# Antibody substitutions against Ubiquitin-related modifier 1 homolog

The target is Ubiquitin-related modifier 1 homolog from Mesangiospermae.

Target sequence: MQLTLEFGGGLELLCDSVKSHNINVDPQDGEEQLTMKNLLSWVRTNVIKERPEMFMKGDSVRPGVLVLVNDTDWELSGQLETVLEEKDNVVFISTLHGG

Starting antibody Fv, numbered sequentially along each chain: VH: QVELVQSGAEVKKPGESLKISCKGSGYTFDDNIFGWVRQAPGKGLEWMGIIIDKYSFTRYSPSFQGQVTISADKSISTAYLQWSSLKASDTAMYYCARWERDDDGQLNDYWGQGTLVTVSS VL: DIALTQPASVSGSPGQSITISCTGTSSDGGELEYVSWYQQHPGKAPKLMIYEDSTRPSGVSNRFSGSKSGNTASLTISGLQAEDEADYYCSSVDSSANTLVFGGGTKLTVL

Predicted starting complex, target first:
């Protein structure tokens, strides 16, 4: 499954200042769908180069990180349970960085 | 040099509408995140909400959800704060603000000069 | 949601150190997140002094330092100067509402 990832609000600094990434990620063995929870785990391991605690807390993004799927807030599609589809655009933006 | 210039002071009556502006300049636009902060006379700072213009995304403090509208016009690098019906309790200084990371990863804040809104009958 | 409590005022003499506290309380178990500190001189916009609990922006004096322990954050100003006389606000992310909140502010007087 091919996806586009975008990072903003300073999160791009965690991945060599690259704001846009074209990635190829498949559902894990025994799963029919790729969920946002699966994608976050993959992104933490394969895209984030440093300070992963600035991106994630537990299984989810840190408070203040905005997550959009095709310009729609992930809260409207099920947050961690959001099902991803081919060519989806996923955006991560740090918006509440203490100031 | 990054600069935020707000519209001038306003004197209004309860029930009137108002739209105030914040024009940004001196930066390369990318993720244009604007925030609005209220400060009633002699009181503390209150975070009202943000807009991310690139994605037409807004988020409001629960205290301000449904009370104001935050919007922007990317073509002129301008954010807006709007009331459909002002109340006397809307009397305050309103700041727009912007937070950006520089190439060294340091966070920098930029503030407008403030717009004083006075609502009295 | 989380509420931030600061002392109404603190004072110190030139050359001394002072600490301003910011204590978080919540009904839903929310914690202090991404604590920042702002300085505001009368008639001026706020200025970020500390972000992410303890990090100083470029151009902020190393006399300003921040820390966090449990639900209490602290701003320490060493070597007090007359220009440090201002109002100081802490802020935190409210993780339950995914928004930002400010403390009530602390007036620092330099005697």
């Amino acid at each position: 499954m091919q996806l586009t990832l975008e990072f903003g609000g300073g999160l791009e600094l965690l991945c060599d200042s690259v704001k846009s990434h074209n990635i190829n990620v498949d559902p894990q063995d025994g799963e029919e769908q790729l969920t946002m929870k699966n994608l976050l785990s993959w992104v933490r391991t394969n895209v984030i180069k440093e300070r992963p605690e600035m991106f994630m807390k537990g299984d989810s993004v840190r408070p203040g990180v905005l997550v959009l799927v095709n310009d729609t807030d992930w809260e409207l599609s099920g947050q961690l349970e959001t099902v991803l589809e081919e060519k989806d655009n996923v955006v991560f933006i740090s918006t509440l960085h203490g100031g | 040099q990054v600069e935020l210039v707000q519209s001038g002071a306003e004197v209004k009556k309860p029930g009137e509408s108002l739209k105030i502006s914040c024009k940004g300049s001196g930066y390369t636009f990318d993720d244009n995140i604007f925030g609005w902060v209220r400060q009633a006379p002699g009181k503390g700072l209150e975070w009202m909400g943000i807009i991310i213009d690139k994605y037409s995304f807004t988020r409001y403090s629960p205290s301000f959800q449904g009370q104001v509208t935050i919007s922007a016009d990317k073509s002129i690098s301008t954010a807006y704060l709007q009331w459909s019906s002002l109340k006397a309790s809307d009397t305050a200084m309103y700041y727009c603000a912007r937070w950006e990371r520089d190439d060294d990863g340091q966070l920098n804040d930029y503030w407008g000069q403030g717009t004083l809104v006075t609502v009295s009958s | 949601d989380i509420a931030l409590t600061q002392p109404a005022s603190v004072s110190g003499s030139p050359g001394q150190s002072i600490t301003i506290s910011c204590t978080g309380t919540s009904s839903d178990g929310g914690e202090l997140e991404y604590v920042s500190w702002y300085q505001q001189h009368p008639g001026k916009a706020p200025k970020l002094m500390i972000y992410e609990d303890s990090t100083r922006p470029s151009g902020v004096s190393n006399r300003f330092s921040g820390s966090k322990s449990g639900n209490t954050a602290s701003l320490t100003i060493s070597g007090l100067q007359a220009e440090d006389e201002a109002d100081y606000y802490c802020s935190s992310v409210d993780s339950s509402a995914n928004t930002l909140v400010f403390g009530g502010g602390t007036k620092l007087t330099v005697l």

All structures and binding effects described here are computed predictions rather than measurements.

## Contacts across both chains

Problem: What happens with heavy-chain Y55W and R101L plus light-chain V93Q and N98L? Heavy-chain Tyr55 hydrogen-bonds to target Glu6 and covers Leu68, Val91 and Ile93, while heavy-chain Arg101 meets target Leu13. Light-chain Val93 touches target Pro63 and Leu96, and light-chain Asn98 hydrogen-bonds to the target's Gly64 backbone.

Solution: Predicted affinity is about the same, so the starting antibody remains the current lead. Heavy-chain Trp55 keeps the hydrophobic contacts without the hydrogen bond, and the other new residues switch partners. Gains and losses may cancel.

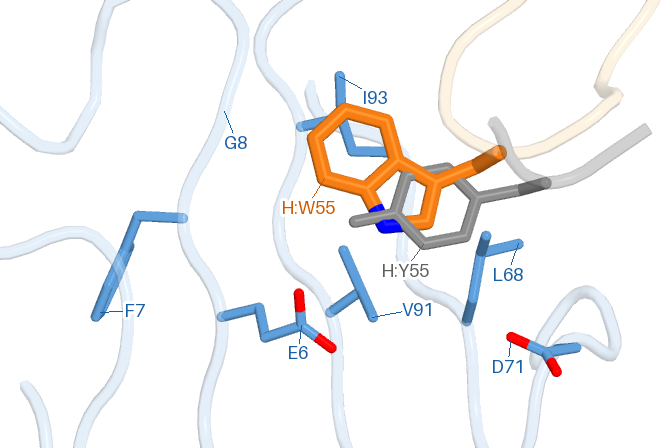
Heavy-chain Y55W near target Glu6, Leu68, Val91 and Ile93, with the old side chain gray, the new one orange and target residues blue. The close-ups each come from a single predicted structure, whose polar contacts are dashed; a bond that most other predictions lack is treated as absent in the text.

Problem: How does a design with heavy-chain I33T and W99F plus light-chain E33D and T99Q fare? Heavy-chain Ile33 grazes target Ile93 and Ser94, and heavy-chain Trp99 rests against target His97. Light-chain Glu33 forms a salt bridge with target Lys57, and light-chain Thr99 brushes target Leu96.

Solution: Predicted binding hardly moves, and nothing is kept. Heavy-chain Phe99 still meets target His97. Light-chain Asp33 loses the salt bridge, perhaps because it is shorter.

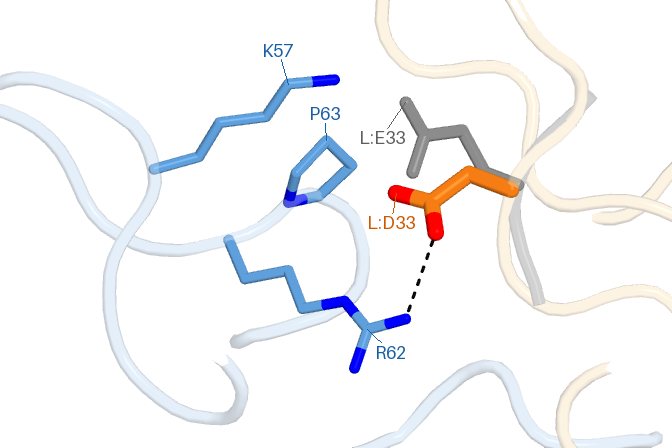
Light-chain E33D beside target Lys57, Arg62 and Pro63.

Problem: What does light-chain T99V do alone, given threonine's glancing contact with target Leu96?

Solution: It leaves predicted affinity level and is not retained. Valine makes no lasting target contact, suggesting that this position contributes little.

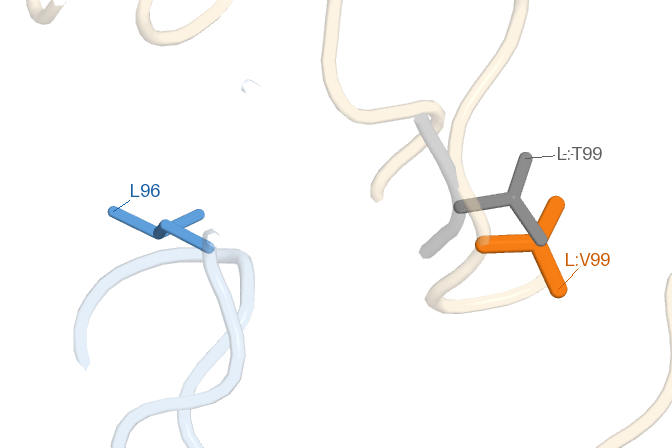
Light-chain T99V with target Leu96.

Problem: What follows from heavy-chain I52N, K54E and R59H with light-chain N98H? Heavy-chain Ile52 lies against target Ile93, heavy-chain Lys54 pairs with target Glu6, and heavy-chain Arg59 with target Asp73 and Glu75. Light-chain Asn98 bonds to the target's Gly64 backbone.

Solution: The combination is predicted to impair binding severely and is dropped. The antibody cannot be placed reliably, so its new contacts are unknown. Removing positive charges opposite acidic residues, along with a hydrophobic contact, is a plausible cause, though no single substitution can be blamed.

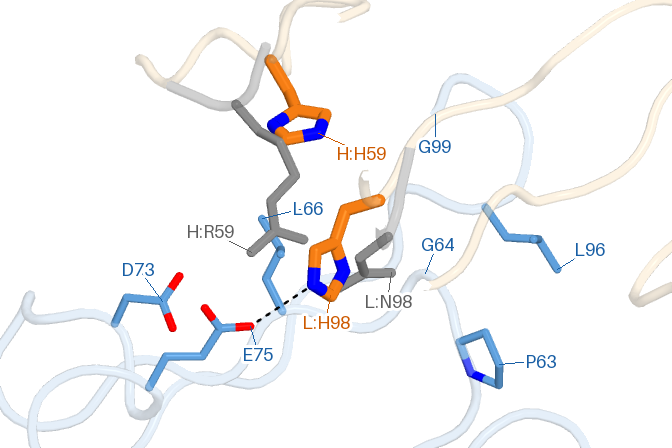
Light-chain N98H and heavy-chain R59H with target Gly64, Asp73 and Glu75.

## The target's tail and strand face

Problem: Heavy-chain Trp99 leans on His97 in the target's C-terminal tail. What is the effect of W99N?

Solution: Modelled affinity is essentially unchanged, and tryptophan stays. Asparagine touches target Leu96 and His97, so a large ring appears unnecessary here.

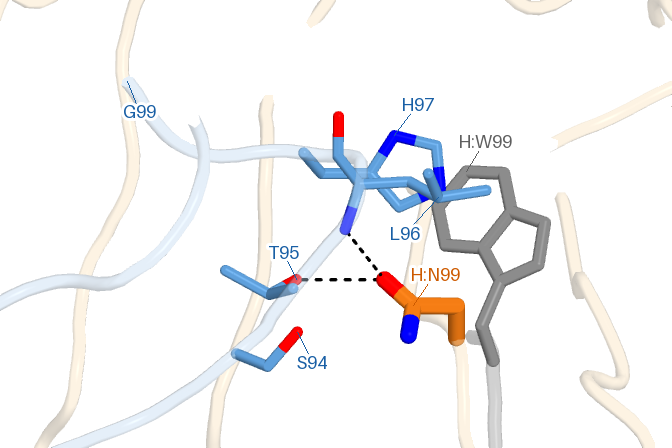
Heavy-chain W99N beside target Leu96 and His97.

Problem: How do heavy-chain D30T and Y55F combine with light-chain S91R and S95K? Heavy-chain Asp30 forms a salt bridge with target Lys19, and heavy-chain Tyr55 bonds to target Glu6. Light-chain Ser91 has no stable target partner, while light-chain Ser95 touches target Pro63.

Solution: Predicted affinity is lower, and the design is discarded. The salt bridge and hydrogen bond both vanish. Light-chain Arg91 bonds to the target's Gly98 backbone, but light-chain Lys95 sits near target Lys57. Lost polar contacts and repulsion between the lysines may together outweigh the new bond.

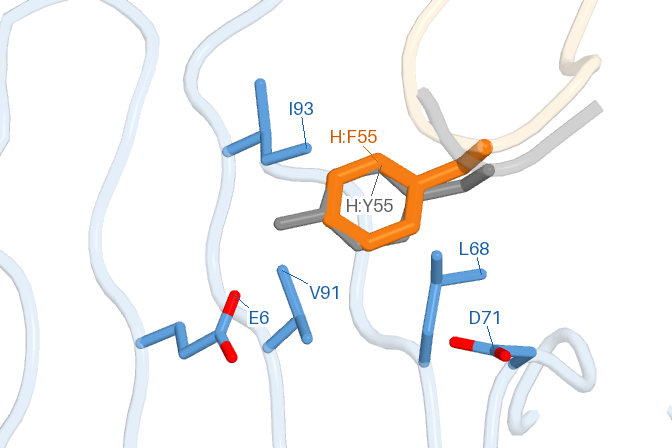
Heavy-chain Y55F near target Glu6, Leu68, Val91 and Ile93.

Problem: What if heavy-chain Y55R replaces the tyrosine spanning target Glu6, Leu68, Val91 and Ile93?

Solution: No real change in binding is predicted, and the current lead stands. Arginine forms a salt bridge with target Glu6 and still lies across Val91 and Ile93. Losing the Leu68 contact, and heavy-chain Asp31's bond to target Gly9, may offset the charge pairing.

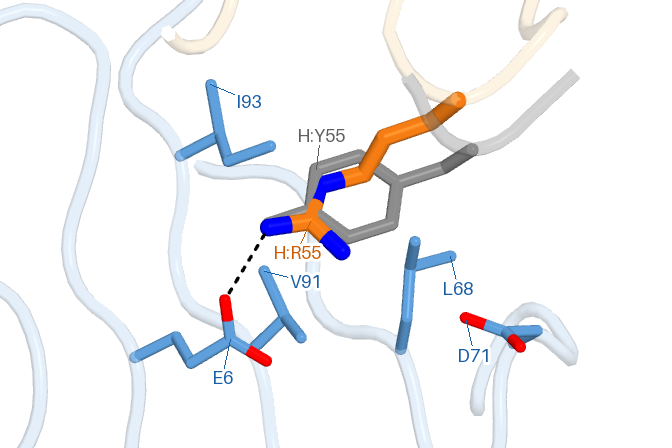
Heavy-chain Y55R with target Glu6, Val91 and Ile93.

Problem: How does heavy-chain W99Q behave where tryptophan meets target His97?

Solution: Computed affinity holds steady, so the design is not adopted. Glutamine preserves the contact, again suggesting that this position accepts both aromatic and amide side chains.

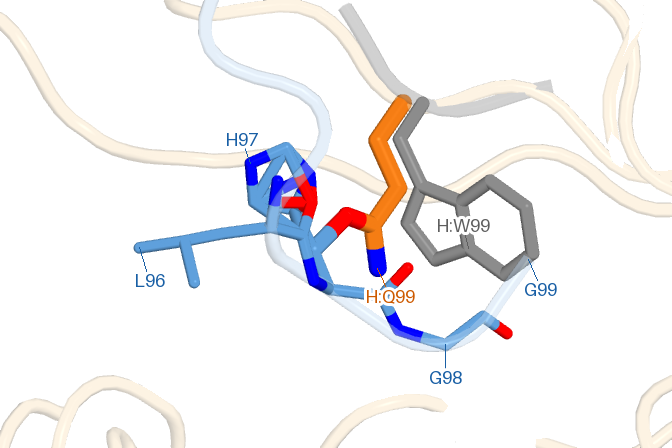
Heavy-chain W99Q beside target Leu96, His97, Gly98 and Gly99.

Problem: Light-chain Tyr34 touches target Arg62, Pro63 and His97. What comes of Y34V?

Solution: Predicted binding is similar, and tyrosine stays. Valine reaches only target Arg62, so the ring's other contacts seem dispensable.

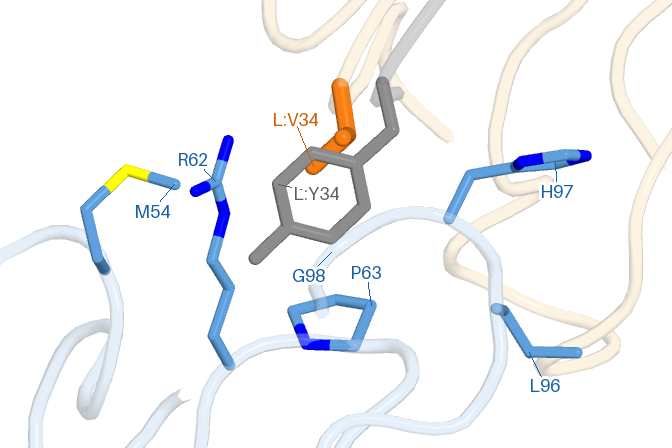
Light-chain Y34V near target Arg62, Pro63 and His97.

Problem: What does light-chain L100Q do where leucine sits against target Gly98?

Solution: It is predicted to be roughly neutral and is left out. Glutamine only skims target Leu96 and His97, and heavy-chain Trp47 loses touch with target Leu96. The contacts do not explain why these losses are tolerated.

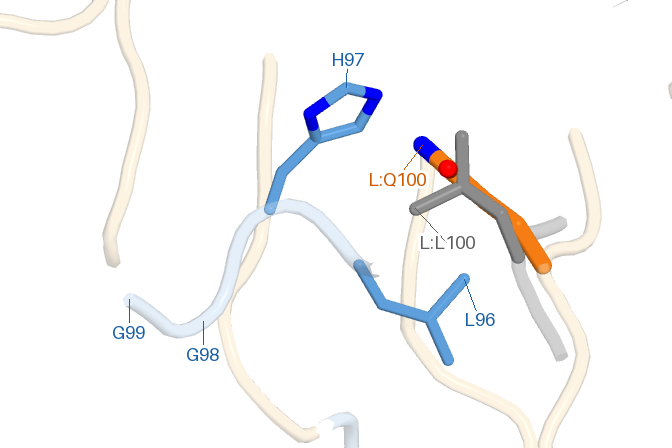
Light-chain L100Q beside target Leu96, His97 and Gly98.

Problem: What results from heavy-chain D31E, F57I and R59K with light-chain T99I? Heavy-chain Asp31 bonds to the target's Gly9 backbone, heavy-chain Phe57 touches target Leu66 and Asp73, and heavy-chain Arg59 pairs with target Asp73 and Glu75. Light-chain Thr99 brushes target Leu96.

Solution: Predicted affinity is comparable, and none is carried forward. Heavy-chain Glu31 and Ile57 move to target Gly8 and Leu68 respectively, while heavy-chain Lys59 keeps the salt bridge to target Asp73. Preserving charge and hydrophobic character at these positions probably cushions the change.

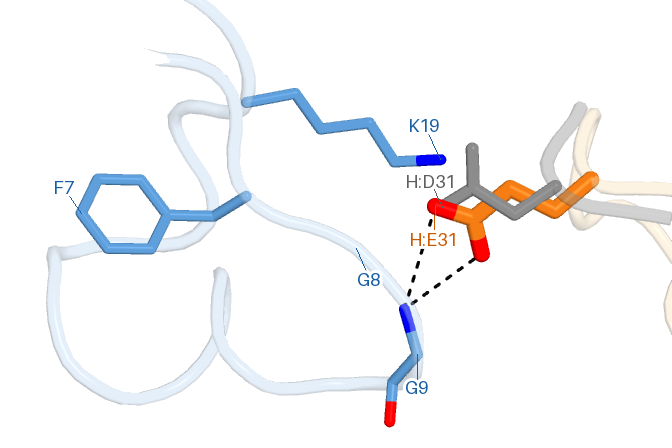
Heavy-chain D31E near target Gly8, Gly9 and Lys19.

## CDR-H3 and the surrounding loops

Problem: Heavy-chain Gly105 makes only faint contact with target Leu13. What happens with G105L?

Solution: The substitution is predicted to improve binding, and this design becomes the current lead. The leucine nestles against Leu13 and Leu14 on a target helix. It likely buries hydrophobic surface that glycine, lacking a side chain, cannot cover.

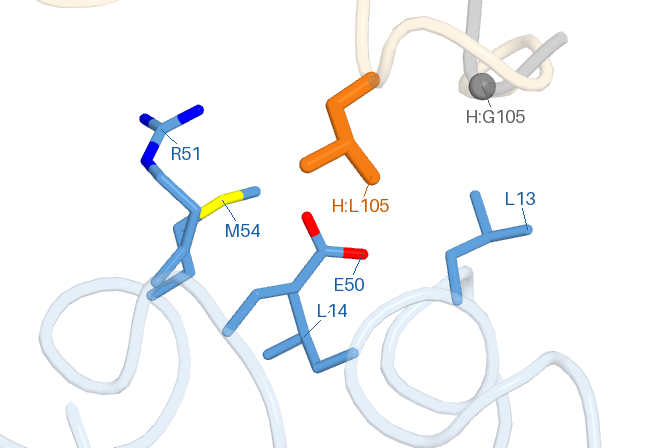
Heavy-chain G105L beside target Leu13, Leu14 and Met54.

Problem: What does heavy-chain D109F do, where aspartate has no persistent target contact?

Solution: It is predicted to diminish binding, so aspartate stays. Phenylalanine reaches target His97, and other antibody residues gain contacts with the tail, which does not explain the decline. Aspartate may help shape the loop, or the ring may crowd it.

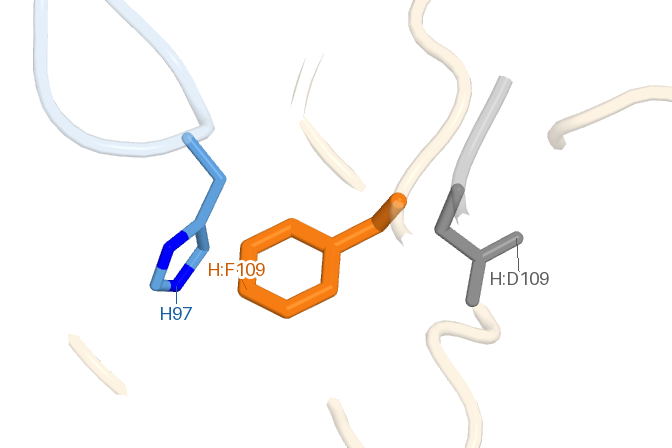
Heavy-chain D109F with target His97.

Problem: How does the current lead respond to heavy-chain D31L, F57W, W99Q and R101Y? Its Asp31 bonds to the target's Gly9 backbone, its Phe57 meets target Leu66, and its Trp99 meets target His97. Its Arg101 now touches target Met54 and bonds to the target's Gly99 backbone, but lies near the positive target Arg62.

Solution: Predicted affinity is higher, and all four substitutions join G105L in the current lead. In the heavy chain, Leu31 contacts target Ile93, Trp57 adds a hydrogen bond to target Asp73, Gln99 bonds through its backbone to target His97, and Tyr101 lies against target Met54 and His97. Heavy-chain Arg59 gains a salt bridge to target Glu75, while heavy-chain Tyr55 loses its bond to target Glu6. Relieved repulsion and added packing may both help. Individual contributions are unresolved, although W99Q alone is neutral in the starting antibody.

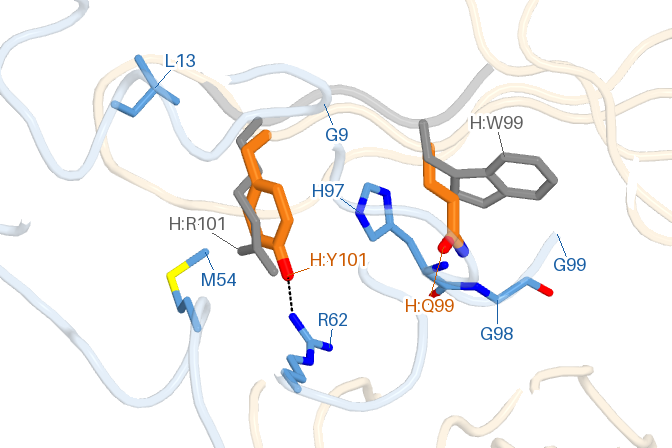
Heavy-chain R101Y and W99Q near target Met54, Arg62 and His97.

Problem: Light-chain Ser96 has no regular partner on the target. What is the effect of S96K?

Solution: Predicted binding stays much the same, and serine is retained. Lysine also finds no stable partner, probably because the position lies outside the interface.

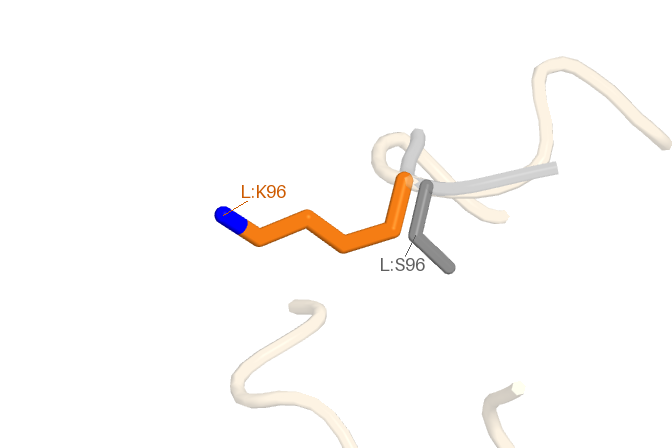
Light-chain S96K, with no target residue close enough to be drawn.

## The whole interface

The best design carries heavy-chain D31L, F57W, W99Q, R101Y and G105L. Its predicted affinity is far higher than the starting antibody's, and its interface is modelled with confidence.

Final sequence: VH: QVELVQSGAEVKKPGESLKISCKGSGYTFDLNIFGWVRQAPGKGLEWMGIIIDKYSWTRYSPSFQGQVTISADKSISTAYLQWSSLKASDTAMYYCARQEYDDDLQLNDYWGQGTLVTVSS VL: DIALTQPASVSGSPGQSITISCTGTSSDGGELEYVSWYQQHPGKAPKLMIYEDSTRPSGVSNRFSGSKSGNTASLTISGLQAEDEADYYCSSVDSSANTLVFGGGTKLTVL

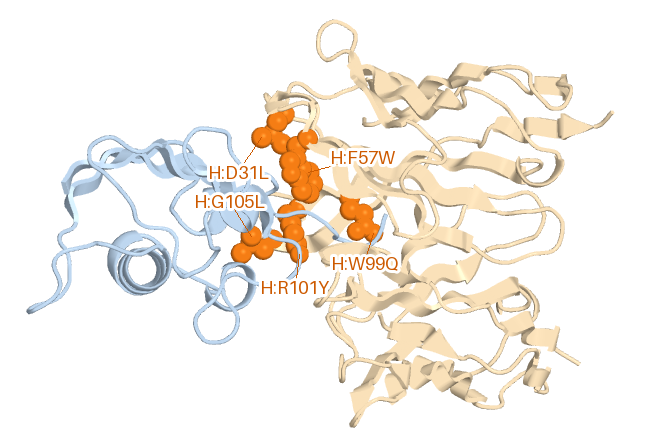
The final complex, with the target pale blue, the antibody pale orange and side chains that differ from the start as orange spheres.

The predictions favor hydrophobic coverage of two target patches. The clearest evidence is for leucine at heavy-chain 105, against the target's helical Leu13 and Leu14. On the target's strands, Leu66, Leu68, Val91 and Ile93 are covered by aliphatic and aromatic side chains from heavy-chain Leu31, Ile52, Tyr55 and Trp57.

The target's tail is held at Leu96 by heavy-chain Trp47 and light-chain Val93, and at His97 by heavy-chain Gln99, Tyr101 and Leu107. Heavy-chain 99 accepts rings or amides. An uncharged ring at heavy-chain 101 is favored as part of a combination, as are heavy-chain Leu31 and Trp57.

Around these contacts, the predictions favor complementary charges: an acid at heavy-chain 30 for target Lys19, and a base at heavy-chain 59 for target Asp73 or Glu75. Grouped substitutions caution against stripping the hydrophobic and basic residues from CDR-H2, or placing positive charge beside target Lys57 or Arg62. Phenylalanine at heavy-chain 109 is also disfavored, even though it adds contacts.